Mutating a minibinder against azurin

The target is azurin from Cyclobacteriaceae: MIKATLFPMAAILLLGNWFSPIEMKSSEAIALCEAKPTRKNIDQSTSNFRFERNAEKRETTILLEIVPEMMKFDQESFKVKAGDKIILEIDNLDGMEHNLLIAKPGTLDKVGAAADAMLRDPKASEKFYVPEIPEVLFATKMIGPQELYTLTFTAPTVPGKYPFACTFPGHWRMMNGIMVVE

The starting binder is: QMSDAQQAAFRPLLEAYAAEIERIRSEGKKQKAQASGGQQAQIKKETLELLEKVRQKFRKKRDEIEQ

This is the structural model for those sequences.
Amino acid sequence: MIKATLFPMAAILLLGNWFSPIEMKSSEAIALCEAKPTRKNIDQSTSNFRFERNAEKRETTILLEIVPEMMKFDQESFKVKAGDKIILEIDNLDGMEHNLLIAKPGTLDKVGAAADAMLRDPKASEKFYVPEIPEVLFATKMIGPQELYTLTFTAPTVPGKYPFACTFPGHWRMMNGIMVVE
Amino acid sequence: QMSDAQQAAFRPLLEAYAAEIERIRSEGKKQKAQASGGQQAQIKKETLELLEKVRQKFRKKRDEIEQ
């Protein structure tokens, strides 16, 4: 299910310690992921660079925490590049369930009102309190206490300020922020 | 707002963190399902303590990358 960002869940051995003793040194991790050019495309210093770069997998990993007992995320905003593959890890440090959705620019209030209206929908919990309207671009399921949830998506191609929020009833006015697409 | 190099270092760290969190949560759920109601509170407490240790180690390593 979580492919690009998580290890396989089934293969963890029953080890005597709870945390792997393998520590990643920052210098080794940095050196590991330098872009590996293909030998054929030497990035000739000309205007053709745009074609090669379009073929490269651009990936941005974001960690967003839900702050315990505060009804807020740990960041008011984060930035992504238009068209990048985004791996958004949502770490719910709170004791309540939450969701997260990302909406079109300028539509937080519309999406929030639609979520509030779901209180009249007997199936709202089965829909994770995510309104079924076009303004919602990406959304999670309910994220349990202490759960780390991965939301993978392609960043919108239109630059702008895309609100994100928890839309569990009553939450969106306090639990929101901005994904800045540049 | 990590640089590309910082992103490359951060990604495998976060992947390891996510896997460890899920392993600990899954083991806690398994133990609670096999336990009597009186034991479930203790299992929850131990699970949270393990999660906190992993989170502290993760934050230290993340800080080293972001400096």

Every structure and change in binding here is computed by a model rather than measured.

Is the first round, E22L with K57M, beneficial, detrimental or neutral? Detrimental, the model predicts, so the starting binder remains the reference, the best design so far. Position 22, on the binder's first helix, has no steady target contact either way. On its second helix, M57 gains a contact with the target's W18 as the pose shifts, which doesn't explain the decline.

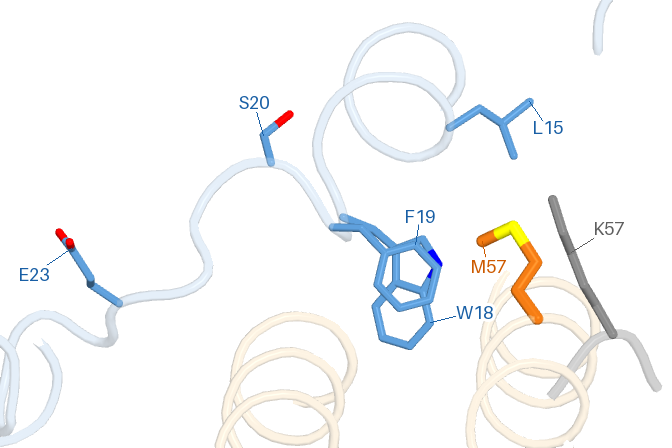
K57M near the target's W18 and F19, with the old side chain gray, the new one orange and target residues blue. Dashes in these pictures mark polar contacts in a single prediction; some don't hold up in repeat predictions, and the text doesn't count them.

Do Q7Y, R11L and L13H give the target a stronger partner? No, a far weaker one by prediction, with no reliable pose. In the reference, binder Q7 lies against the target's T60 and T61 and hydrogen-bonds to the T61 backbone, while R11 forms a salt bridge with target E59. L13 has no steady contact. Losing the two polar anchors probably matters most, since leucine cannot pair with a charge and tyrosine is much bulkier than glutamine.

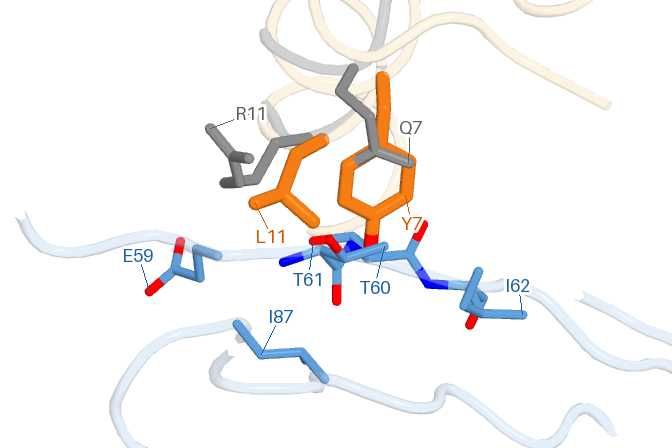
Q7Y and R11L on the earlier pose, beside the target's E59, T60 and T61.

Does S3N with A18K improve binding, or is it a liability? It improves predicted binding, and the pair enters the reference. Position 3, in a loop, stays out of contact. On the first helix, A18 only rests on the target's L148; lysine keeps that contact, adds a salt bridge with target E89 and hydrogen-bonds to T150. Its long, charged side chain is the likely source of the gain, although the shift also brings binder E15 near the like-charged E89.

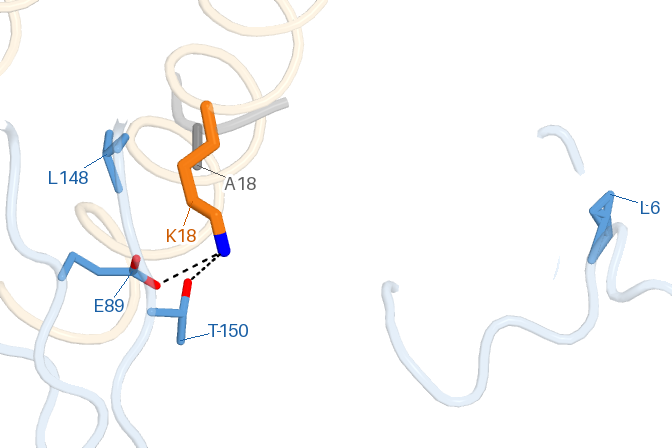
A18K with the target's E89, L148 and T150.

Is the Y17Q and R25Q variant a stronger binder than the reference, or a weaker one? A weaker one, as modelled, and it is dropped. Binder Y17 hydrogen-bonds to the target's D91 and covers L148, but glutamine keeps only the L148 contact. R25 hydrogen-bonds to the backbone of target P145 and Q146, whereas Q25 merely leans on Q146. Both replacements seem to lack the necessary reach.

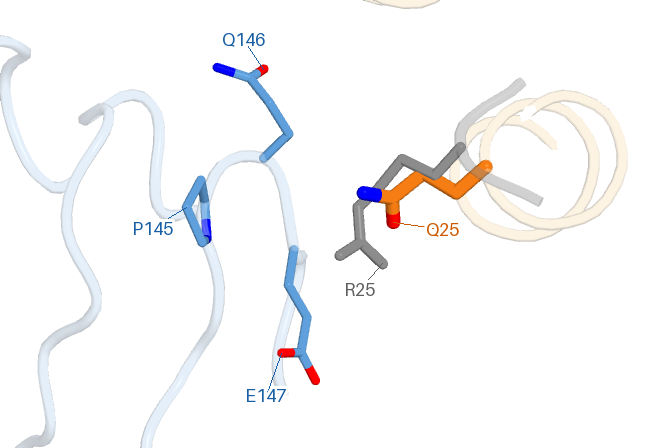
R25Q beside the target's P145, Q146 and E147.

Is binding better after L14M, K29M and V54A, or not? Not better; the prediction is about unchanged, and the reference stays. On the first helix, L14 touches only the target's E89, while the more flexible methionine also reaches L63 and L148. Binder F10 slips off L63, perhaps offsetting that. Positions 29 and 54 make no steady contact before or after.

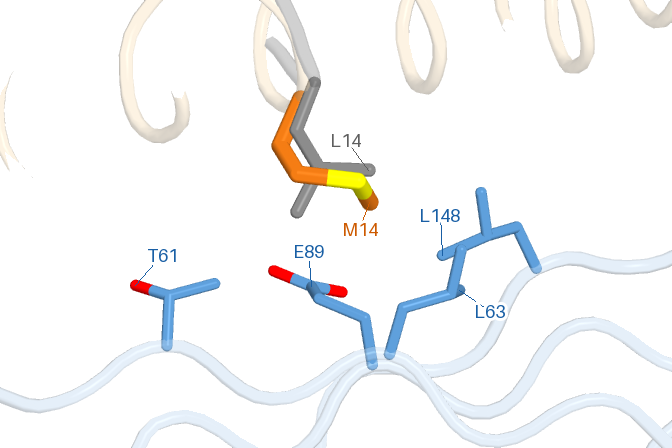
L14M among the target's L63, E89 and L148.

How should we class R11P, K18R and R62F: beneficial, detrimental or neutral? Strongly detrimental in the model, which cannot place this binder with confidence. The original residues form salt bridges with the target's E59, E89 and E65, respectively. K18R preserves its charge, but the other two mutations remove theirs, and proline probably disrupts the first helix too. Their separate costs are unknown.

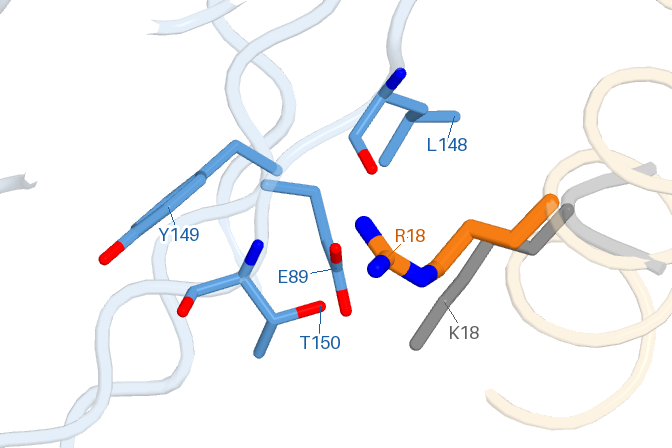
K18R on the earlier pose, near the target's E89, L148 and T150.

Would L14M, E15K and K32M make a stronger partner for azurin? Yes, a stronger one is predicted, and all three are carried forward. M14 again spreads across the target's L63, E89 and L148. Replacing E15 removes a negative charge next to E89, although K15 makes no steady contact, and neither does position 32. Since L14M brought no gain with its earlier companions, relief of that repulsion is a plausible explanation.

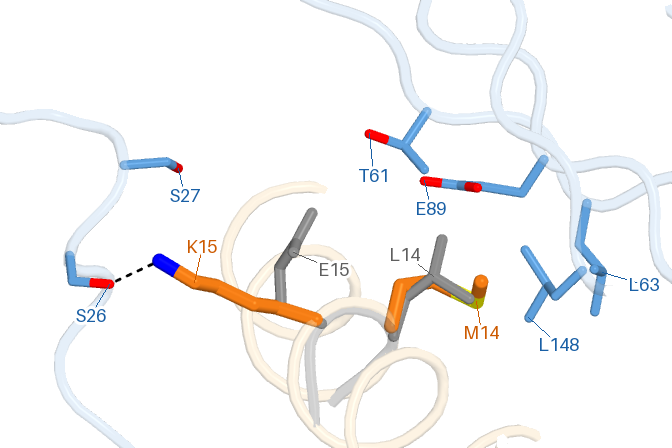
L14M and E15K near the target's L63, E89 and L148, with the old binder laid onto the new pose.

Do V54I and K61R help binding, or hurt it? Neither; they are computed to be neutral and are not kept. Both are conservative mutations at second-helix positions without steady contacts. I54 now meets the target's W18, to no evident benefit, and R61 finds no partner.

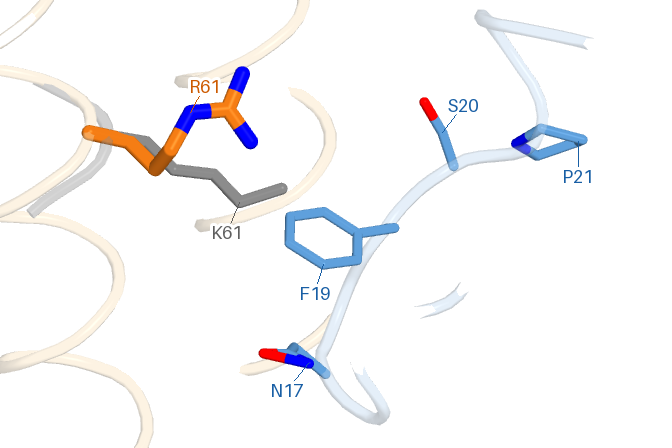
K61R near the target's N17, F19 and S20.

Which describes the K15M, E46R and V54I variant, stronger or weaker? Neither; it is expected to bind about as well as the reference, which stands. None of these positions holds a contact before or after, so I54's meeting with target W18 does not recur. Tolerance of methionine at 15 suggests that losing the acid there matters more than gaining a positive charge.

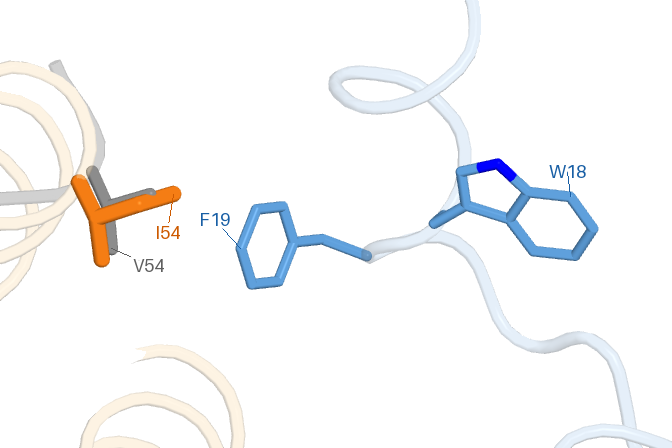
V54I near the target's W18 and F19.

After E20I, E27D and R62K, is binding any better? No, it is essentially unchanged in the model, so we keep the reference. Binder positions 20 and 27 remain unengaged. R62 gives up its salt bridge with the target's E65, and the lysine settles against L63 instead, which suggests that this bridge is dispensable.

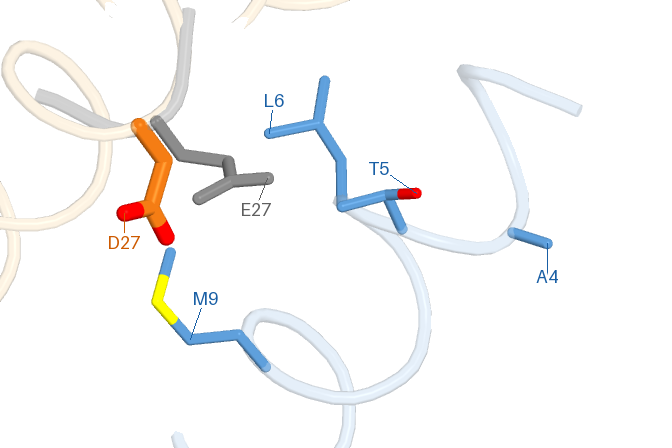
E27D near the target's T5, L6 and M9.

Does E20L with L50I count as beneficial, detrimental or neutral? Neutral, by prediction, and the pair is left behind. Both positions go from no steady contact to nonpolar packing, L20 on the target's L15 and W18, and I50 on its F7. Meanwhile, binder Q1 and R25 lose hydrogen bonds to the backbone of target K79 and P145. The gains and losses may cancel.

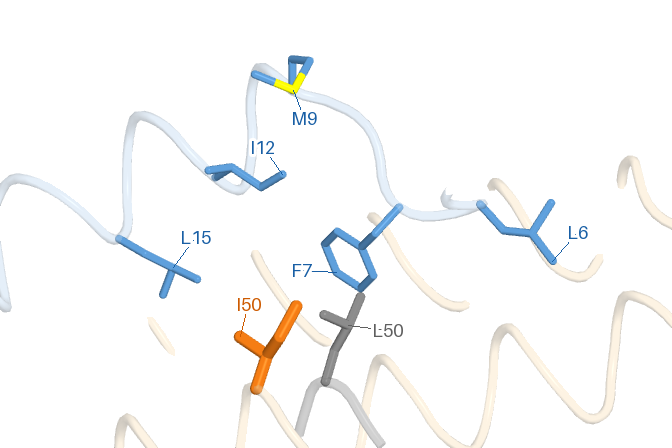
L50I near the target's L6, F7 and I12.

Does the target get a stronger partner from K18D, R25N and Q31W? No, the model expects a weaker one, and the reference holds. D18 loses lysine's hydrogen bond to the target's T150 and puts a negative charge near E89. The shorter N25 keeps a bond to the target's Q146 backbone but loses P145 and E147. Q31 only grazes target L6, and tryptophan makes no steady contact, so the first two mutations are the likelier causes.

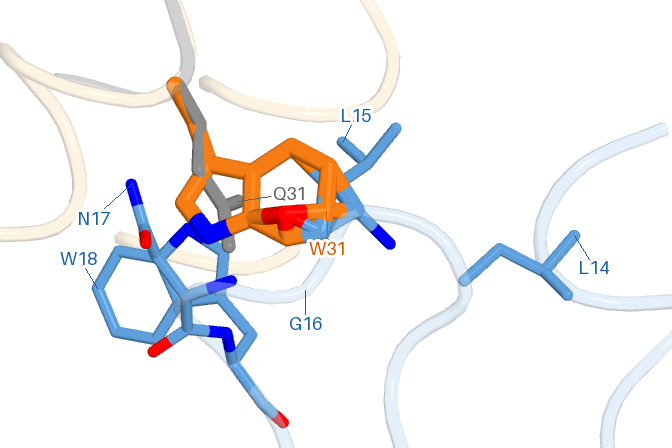
Q31W near the target's L14, L15 and W18, with the old binder laid onto the new pose.

Are F10E, Q31M and E46V an improvement or a liability? A large predicted liability, leaving no dependable pose, so they are discarded. Binder F10 packs against the target's T61, whereas Q31 hardly meets the target and E46 has no steady contact. Swapping an aromatic ring for an acid within the interface is the most plausible cause.

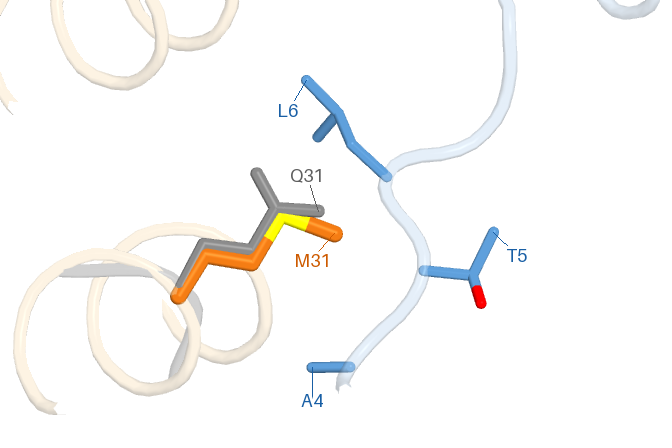
Q31M on the earlier pose, near the target's A4, T5 and L6.

Is the binder stronger or weaker with Q34L and K57V? Neither; its computed binding is equivalent, and the reference is retained. These mutations, one on each helix, replace polar side chains with nonpolar ones, but neither position engages the target before or after.

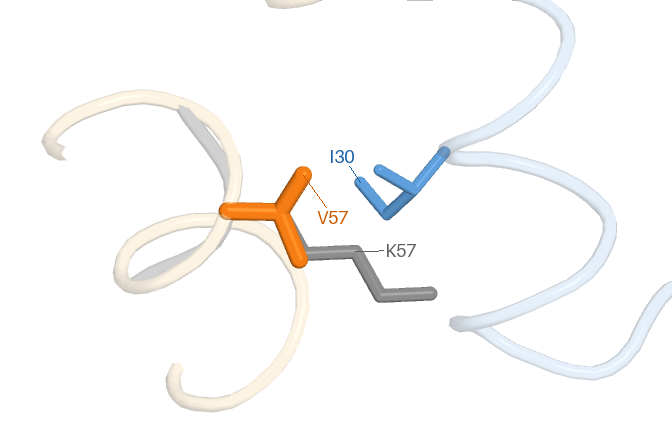
K57V and the target's I30, with the old binder laid onto the new pose.

Is binding better with Q31M, K53L and R55Y, or not? It is predicted to be far worse, and none is kept. From the second helix, R55 forms a salt bridge with the target's D91, hydrogen-bonds to Q146 and packs against L93. Tyrosine keeps L93 and bonds to target E65, but loses both D91 and Q146. With M31 and L53 out of contact, the loss of arginine's network probably explains the drop.

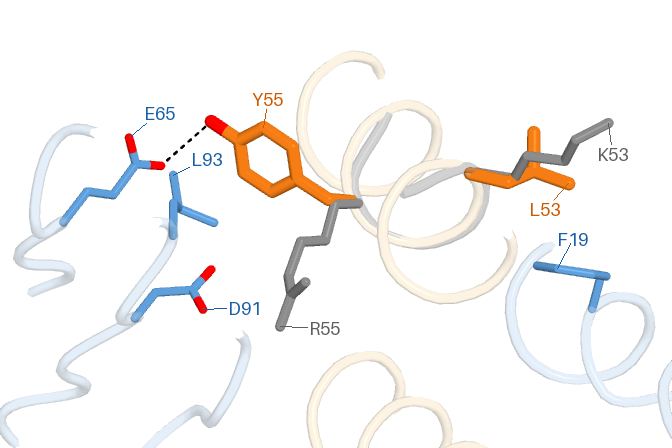
R55Y and K53L with the target's E65, D91 and L93, the old binder laid onto the new pose.

The best design overall carries S3N, L14M, E15K, A18K and K32M. It has a confidently modelled interface and is predicted to bind far better than the start: QMNDAQQAAFRPLMKAYKAEIERIRSEGKKQMAQASGGQQAQIKKETLELLEKVRQKFRKKRDEIEQ

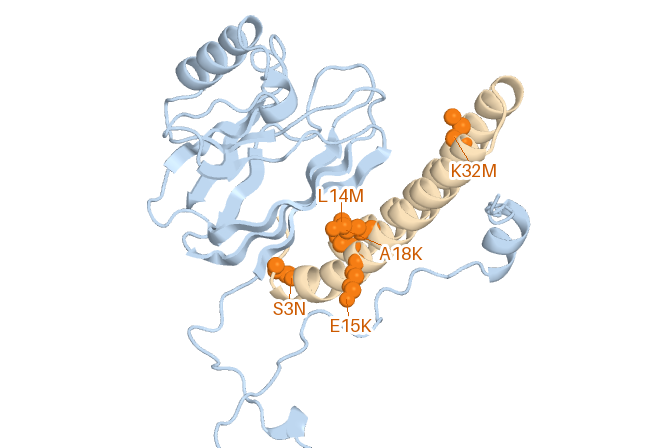
The final complex, with the target pale blue, the binder pale orange and side chains that differ from the start as orange spheres.

Against this target, the predictions favor long polar side chains around a nonpolar patch. The binder's R11 and R55 pair with the target's E59 and D91, while Q7 and R25 hydrogen-bond to its backbone. Binder Y17 offers a hydroxyl to D91 and a ring to L148. K18 reaches the target's L148 and T150, though its salt bridge with E89 is absent from the final model. Nonpolar packing comes from binder F10 on T61, M14 on L63 and L148, and F58 on L63.

The predictions argue against acids at binder positions 15 and 18, near the target's E89, and against an acid at 10 or proline at 11. They also disfavor shortening R25 or replacing R55 with tyrosine, and extra nonpolar contacts around the target's W18 bring no predicted gain. Because every round combines mutations, these preferences for individual positions remain inferences.